Mutating a nanobody against a PemK/MazF family toxin

The target was a PemK/MazF family toxin from a type II toxin-antitoxin system of Synergistes jonesii, and the binder was a 124-residue nanobody. All structures and outcomes here were computed, and none was tested experimentally.

Target sequence: MSPGDVCFGYFLQEEGEFFDKRPFLVLIAEPERVFAAKITTSPIRAYWGVRLNAGKQALSDGALQKESFINLSRVQWVRRSDIIRKIGTLKEDIYQSVLEKYKGL

Starting nanobody: QVQLVESGGGLVQAGGSLRLSCAASRRVLNAPAMAWFRQAPGKEREFVAKIRWLDDATTYGDSVKGRFTISRDNAEYLVYLQMDSLKPEDTAVYYCAAIVGIPSSTRPEDYKYWGQGTQVTVSS

The two are predicted to dock like this:
């Protein structure tokens, strides 16, 4: 797993304090863990959110089934053992714009 | 459930050094940044240092800049505060804290998770 990968796996659900299976964007990859941002199909306020078109438009590899949103207010460390699979990879320009937005928060 | 546990506090002579550690539970791992605050008797909590997970960007309080270094472990969920050139005015309870939401804040009221604190005493 590398920075910019979109993965599916266990992600802590803040409200219930339980893990939920869902997509997320890898921001940092370390040997045993990744730092990741939640991806959802529900619209997010523009301040926190980055919209991803359905299909192949946002990805250099893979495809999204639905319009999706990266929620930069919901980030966490994820153990590599909690990653089920890779969905695809963000196009480089989109990934860099996400990083720049996150750094500005 | 949610736990931040500080360690490494103690008594040290002025000019000496200490290294504090903060162990974070898995639930606190949803915080974009970790910070150290301190509180001397009769004073408000004071921001000491902050580190952002994304890029290890660091911020320091003016009173500790150049003397303290915040860092993190690459494999464990640990954050460190290396305190060098300690002064009697550094005497305080040091708290590890985690912010959820806006990672740029240094205000104590914006931090959601707190440890119990560790005492640092610097004698002259």
């Amino acid at each position: 797993m590398s920075p910019g990968d979109v993965c599916f796996g266990y992600f802590l659900q803040e409200e219930g304090e339980f893990f939920d299976k869902r997509p997320f964007l890898v921001l940092i990859a370390e040997p045993e863990r990744v730092f990741a941002a939640k991806i959802t199909t529900s619209p997010i306020r523009a301040y926190w959110g980055v919209r991803l078109n359905a299909g192949k438009q946002a990805l250099s590899d893979g495809a999204l089934q639905k319009e999706s949103f990266i929620n930069l207010s919901r980030v966490q460390w994820v153990r590599r053992s909690d990653i089920i699979r890779k969905i695809g990879t963000l196009k480089e320009d989109i990934y860099q714009s996400v990083l720049e937005k996150y750094k500005g928060l | 459930q949610v736990q931040l546990v500080e360690s490494g506090g103690g008594l040290v002579q002025a000019g000496g050094s200490l290294r504090l550690s903060c162990a974070a539970s898995r639930r606190v791992l949803n915080a974009p940044a970790m910070a150290w605050f301190r509180q001397a008797p009769g004073k408000e909590r004071e921001f000491v240092a902050k580190i952002r997970w994304l890029d290890d960007a660091t911020t320091y309080g003016d009173s500790v800049k150049g003397r303290f270094t915040i860092s993190r472990d690459n494999a464990e969920y640990l954050v460190y505060l290396q305190m060098d050139s300690l002064k009697p005015e550094d005497t305080a309870v040091y708290y590890c804290a985690a912010i959820v939401g806006i990672p740029s804040s240094t205000r104590p009221e914006d931090y959601k998770y707190w440890g119990q604190g560790t005492q640092v005493t610097v004698s002259s």

Numbering runs sequentially along each chain, without an antibody scheme. The site spanned strands, a helix and loops. At the start, CDR1 lay along target V75 and W77, CDR2 covered a largely hydrophobic patch including target I28, F35 and Y102, CDR3 reached target W48 and L105, and the framework met target E30 and R33. Each trial mutated the template, meaning the best nanobody so far.

Trial 1. P32A replaced a CDR1 proline that rested against target V75. Predicted target engagement improved greatly, and this variant became the template. The alanine only grazed target F35, V75 and Y102, but binder R52, L54 and I102 gained packing against target Y102, F35 and S73 respectively, while framework hydrogen bonds to target R33 were lost. Removing the rigid ring may have let the surrounding loops settle.

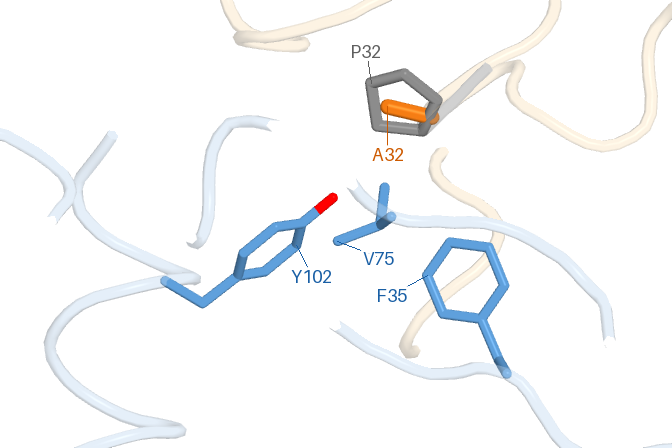
P32A beside target F35, V75 and Y102, with the old side chain gray, the new one orange and target residues blue. The close-ups each come from a single predicted structure, whose polar contacts are dashed; the text follows the consensus of the predictions, so the two can differ.

Trial 2. R27V and L29I in CDR1 were combined with L54N in CDR2. R27 had no stable contact, L29 hydrogen-bonded backbone to backbone with target W77, and L54 nestled among target L27, F35, L99, Y102 and K103. Predicted affinity fell far below the template's. No reliable pose emerged. A polar asparagine in that greasy patch was a plausible cause, though it was not tested alone.

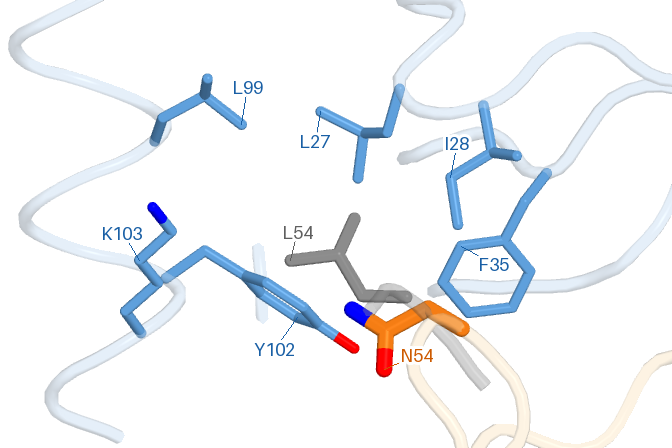
L54N with target L27, I28, F35, L99, Y102 and K103.

Trial 3. R26F, A32L and L54F changed an arginine with no lasting contact, the alanine near target V75 and the leucine in the hydrophobic patch. The modelled complex was strongly destabilized. Its pose was uncertain, so crowding by the larger residues at 32 and 54 remained a guess.

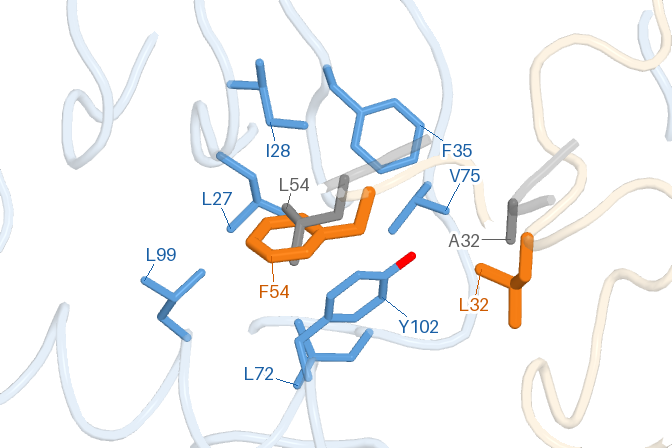
L54F and A32L near target I28, F35, V75 and Y102.

Trial 4. L29S altered the CDR1 residue whose backbone paired with target W77. Predicted engagement was comparable to that of the template, which was retained. Serine kept the hydrogen bond, suggesting that the main chain mattered more than the side chain at this stage.

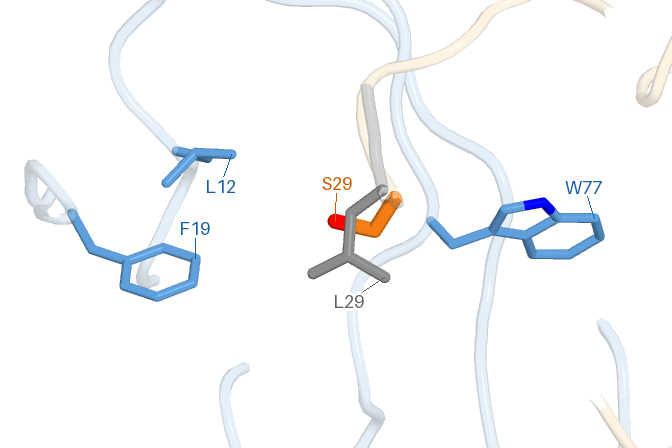
L29S near target L12, F19 and W77.

Trial 5. R27K accompanied I102A and K112R in CDR3. R27 was still unengaged, I102 sat against target W48, S73 and L105, and K112 formed a salt bridge with target E15. Predicted affinity trailed the template's. K27 gained a salt bridge with target E17, but R112 made no persistent contact and A102 only brushed target W48 and L105. The losses in CDR3 probably outweighed the gain.

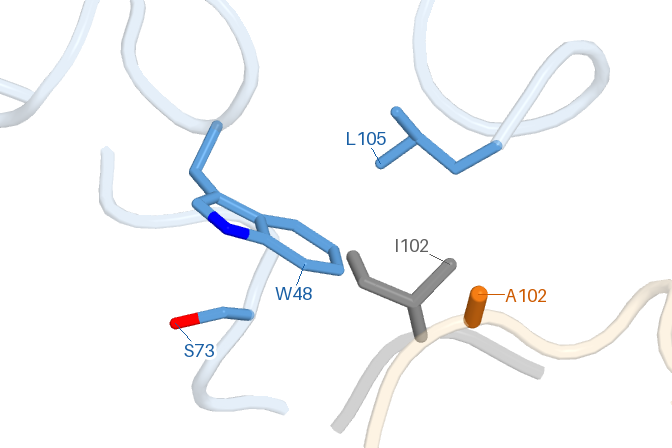
I102A with target W48, S73 and L105.

Trial 6. N30S, G101L and I102G changed an asparagine lightly touching target L12, V75 and Q76, a glycine skimming target S73, and the isoleucine against target W48. The modelled complex became much less stable. S30 hydrogen-bonded to the backbone of target V75 and L101 leaned on target S73, but G102 hardly reached target W48. The new contacts apparently could not replace the isoleucine's hydrophobic bulk.

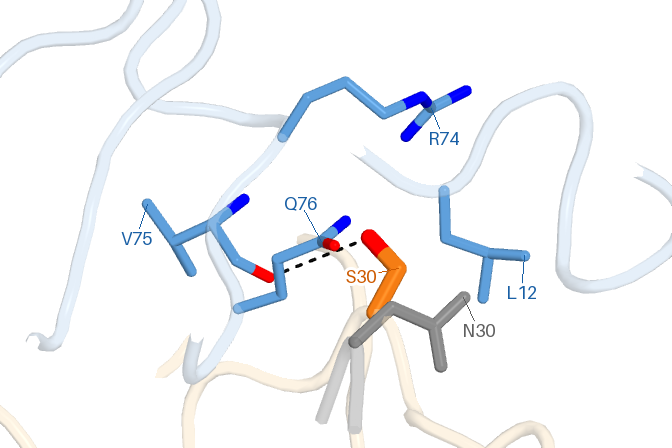
N30S beside target L12, R74, V75 and Q76.

Trial 7. G101P, I102Q and S104K all lay in CDR3, where G101 skimmed target S73, I102 met target W48, S73 and L105, and S104 grazed target L105. Predicted engagement dropped sharply. P101 reached target W48 and K104 hydrogen-bonded to the backbone of target G104, but Q102 held no steady contact. This again hinted that position 102 needed a sizeable nonpolar group.

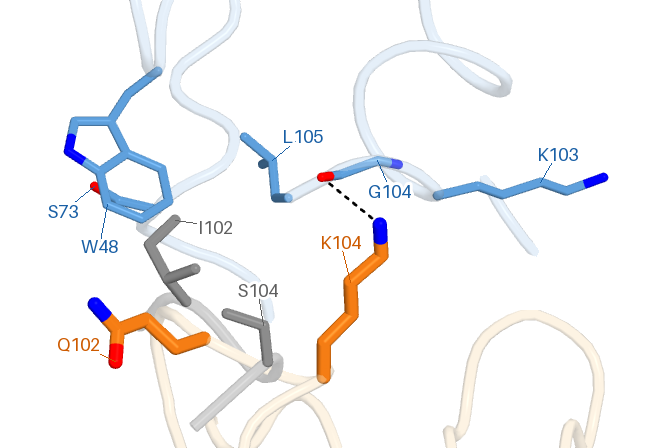
I102Q and S104K near target W48, S73, G104 and L105.

Trial 8. I102L exchanged the isoleucine against target W48, S73 and L105 for its isomer. Predicted affinity roughly equalled that of the template, which stayed in place. Leucine kept those contacts and added target Y47, so size and hydrophobicity seemed to matter more than branching.

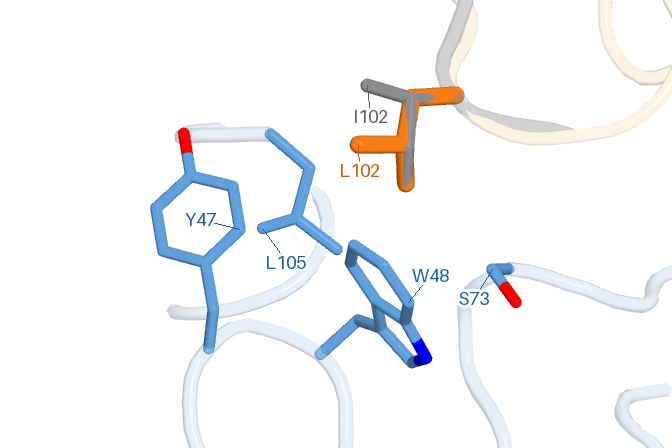
I102L with target Y47, W48, S73 and L105.

Trial 9. V28A, D55E and P103G changed one residue in each CDR. V28 had no stable contact, D55 just reached target K103, and P103 brushed target Y102. The modelled complex was stabilized, and this variant became the template. A28 lay against target F19, the longer E55 formed a salt bridge with target K103, and G103 had no lasting partner. The backbones of binder R26 and R27 now hydrogen-bonded to target R79, and R27 paired with target D82, although binder R52 lost some contacts. Closer seating of CDR1 and the added charge pairs could both have helped, but no mutation was isolated.

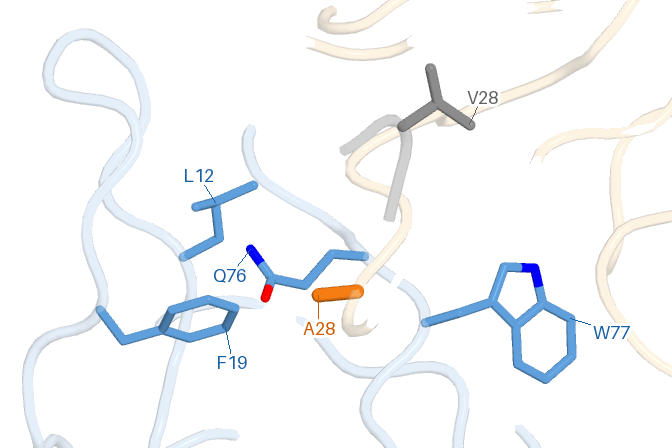
V28A near target L12, F19, Q76 and W77, with the old binder laid onto the new pose.

Trial 10. R27S replaced an arginine that now lay against target F19, bonded through its backbone to target R79 and paired with target D82. Predicted engagement was greatly reduced. Serine kept none of these contacts, and binder R26, A28 and N30 also lost interactions. The long, charged side chain appeared to anchor this whole stretch of CDR1.

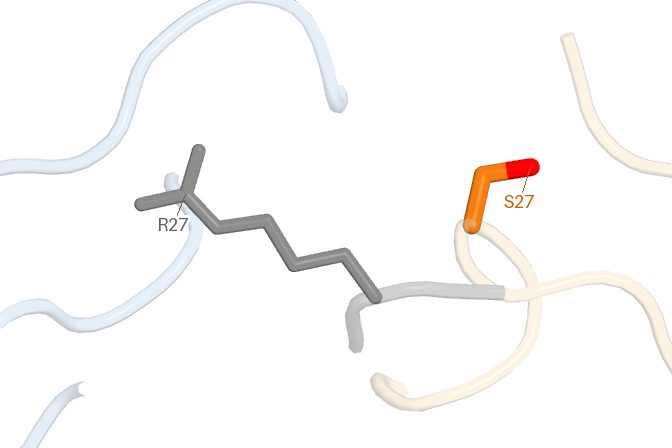
R27S, with the old binder laid onto the new pose and no target residue close enough to draw.

Trial 11. L29Y, N30R and G101R changed residues that respectively lay along target W77, rested on target L12, and skimmed target S73 and R74. Predicted affinity was far below the template's. The binder could not be placed with confidence. Added bulk, or positive charge near target R74, may have interfered.

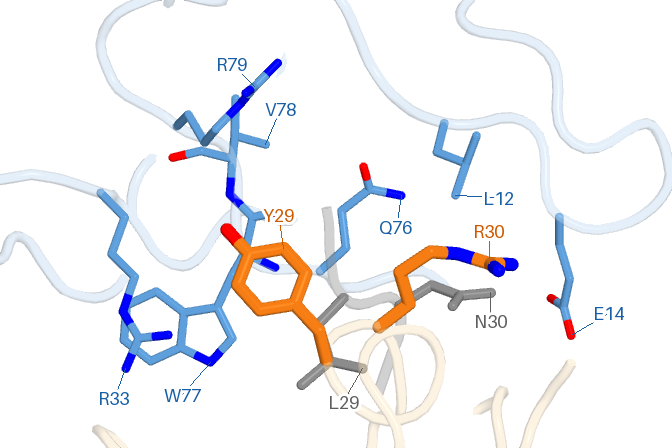
N30R and L29Y near target L12, E14, Q76 and W77.

Trial 12. R26H, R27P and A31F all lay in CDR1. R26 paired with target E17, R27 with target D82, both backbones bonded to target R79, and A31 grazed target F35 and V75. The modelled complex was severely destabilized. H26 and P27 lost their hold, and F31 scarcely met target F35. Losing the arginines was a likely cause, consistent with R27S.

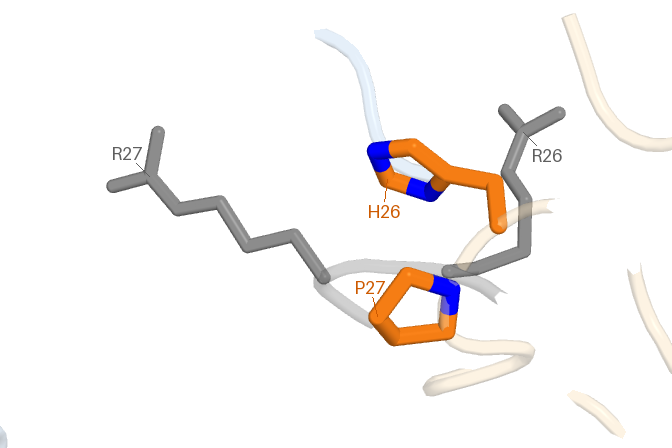
R27P and R26H, with the old binder laid onto the new pose and no target residue within drawing range.

Trial 13. L29I and N30D changed the residues against target W77 and L12, while R52Y replaced a CDR2 arginine that hydrogen-bonded to the backbone of target Y102 and L105. Predicted engagement was much poorer. Without a dependable pose, the cause could not be assigned, though tyrosine cannot reproduce arginine's spread of hydrogen-bond donors.

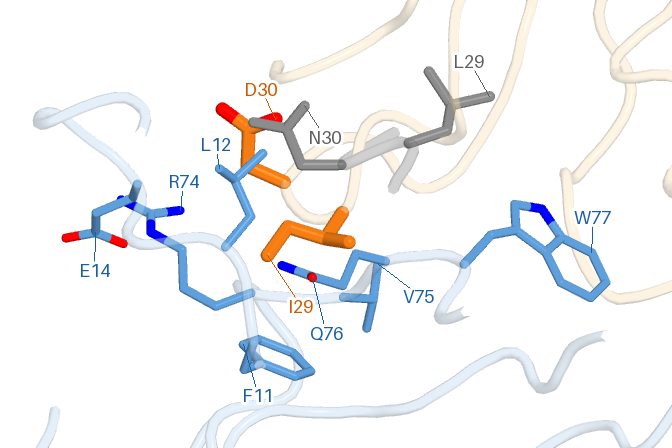
N30D and L29I near target L12, V75, Q76 and W77, with the variant laid onto the earlier design's pose.

Trial 14. R27K, N30E and A31V changed the arginine paired with target D82, the asparagine on target L12 and the alanine near target F35 and V75. Predicted affinity trailed the template's by a wide margin. K27 made no stable contact, and E30 and V31 touched the target only lightly. Positive charge alone may not suffice at 27, although the other mutations clouded that inference.

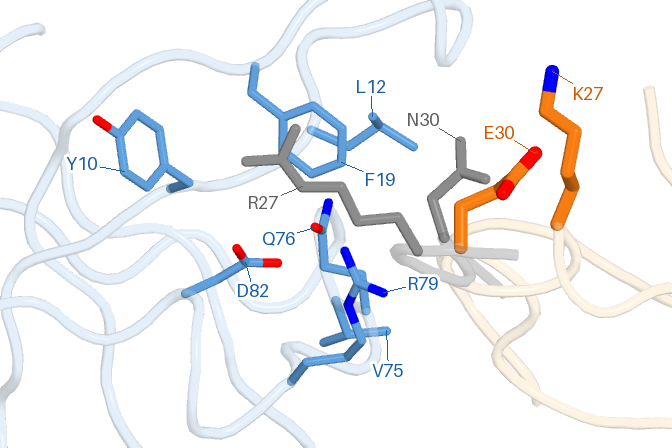
N30E and R27K near target L12, F19, R79 and D82.

Trial 15. S104D changed the CDR3 serine that grazed target L105. The modelled complex was greatly destabilized. No trustworthy pose remained to explain why. One possibility was repulsion from the carboxylate of target L105, the last residue of the modelled chain.

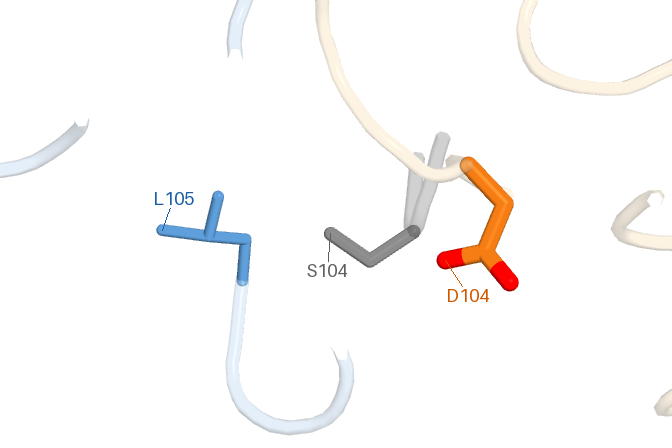
S104D beside target L105.

Trial 16. L54Y replaced the CDR2 leucine lying against target I28, Y102 and K103. Predicted engagement fell steeply. Tyrosine kept those neighbors and added target L99, yet binder R26 and R27 lost their hydrogen bonds to target R79. The larger ring may have shifted the binder enough to loosen CDR1.

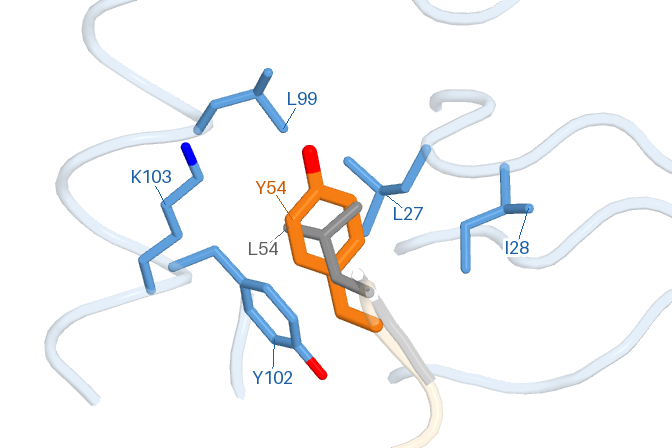
L54Y among target L27, I28, L99, Y102 and K103.

Trial 17. W53I replaced the CDR2 tryptophan that contacted target F35 and W77. Predicted affinity was far weaker than the template's. Isoleucine still touched both, but CDR1 lost its hydrogen bonds to target R79, and binder L29 lost its packing against target W77. The broad indole ring probably supported the pose in a way a smaller side chain could not.

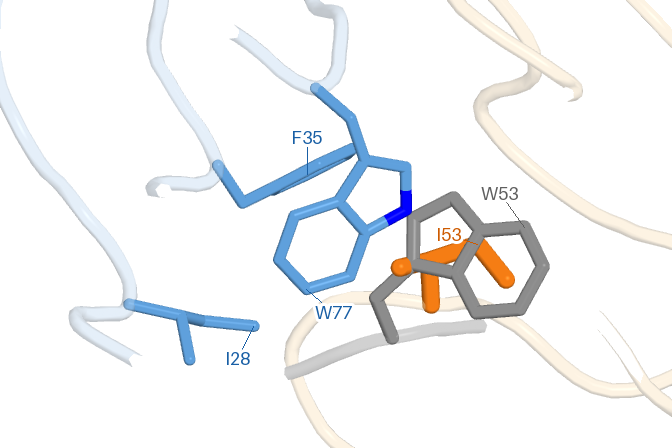
W53I with target I28, F35 and W77.

Trial 18. A28F changed the CDR1 alanine resting on target F19. The modelled complex was destabilized. F28 found no steady partner, and binder R26 and R27 again let go of target R79. Since valine had also failed to engage here, close approach seemed to require a small residue.

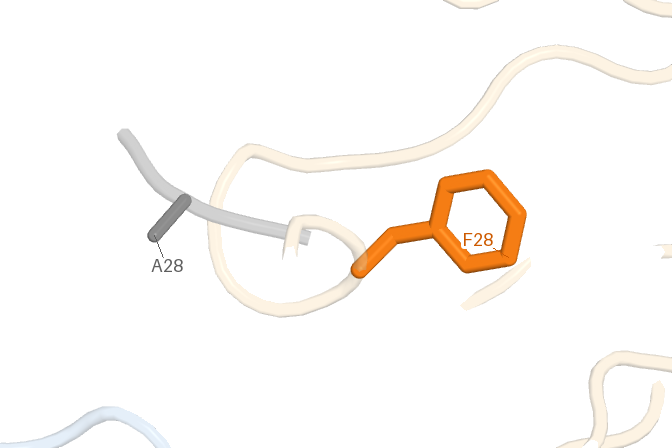
A28F, with the old binder laid onto the new pose and no target residue near enough to show.

The best design overall came from trial 9 and carried V28A, P32A, D55E and P103G. Its interface was modelled with confidence, and its predicted binding was far better than that of the starting nanobody.

Final nanobody: QVQLVESGGGLVQAGGSLRLSCAASRRALNAAAMAWFRQAPGKEREFVAKIRWLEDATTYGDSVKGRFTISRDNAEYLVYLQMDSLKPEDTAVYYCAAIVGIGSSTRPEDYKYWGQGTQVTVSS

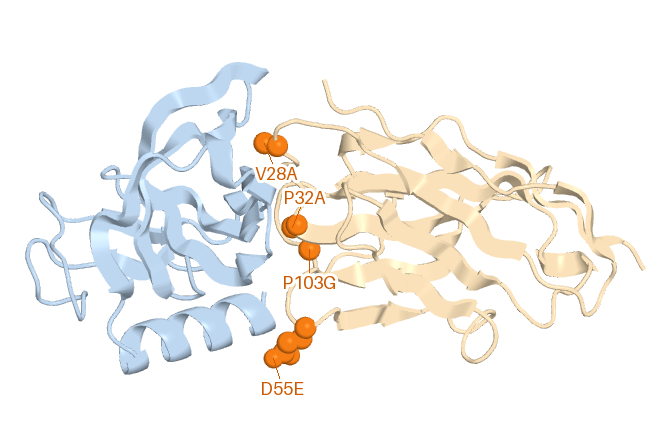
The whole final complex, with the target pale blue, the binder pale orange and side chains that differ from the start as orange spheres.

The predictions favored a binder whose CDR1 lay close along the target, with backbone hydrogen bonds to target W77 and R79. They favored arginine at binder 27 for target F19 and D82, and alanine at 28 and 32. In CDR2 they favored tryptophan at 53 against target F35 and W77, and leucine at 54 against target I28 and Y102. In CDR3, either isoleucine or leucine at 102 suited target W48 and L105. Binder R26 and E55, paired with target E17 and K103, and binder R52, bonded to the target backbone, also featured, though none was tested alone. Nor was the unchanged framework patch against target E30, R33 and W77.

The predictions argued against serine at binder 27, bulky rings at 28 or 54, a smaller side chain at 53 and an acid at 104. Less directly, they disfavored small or polar residues at 102. Keeping or adding local contacts was not enough when CDR1 lost its grip on target R79.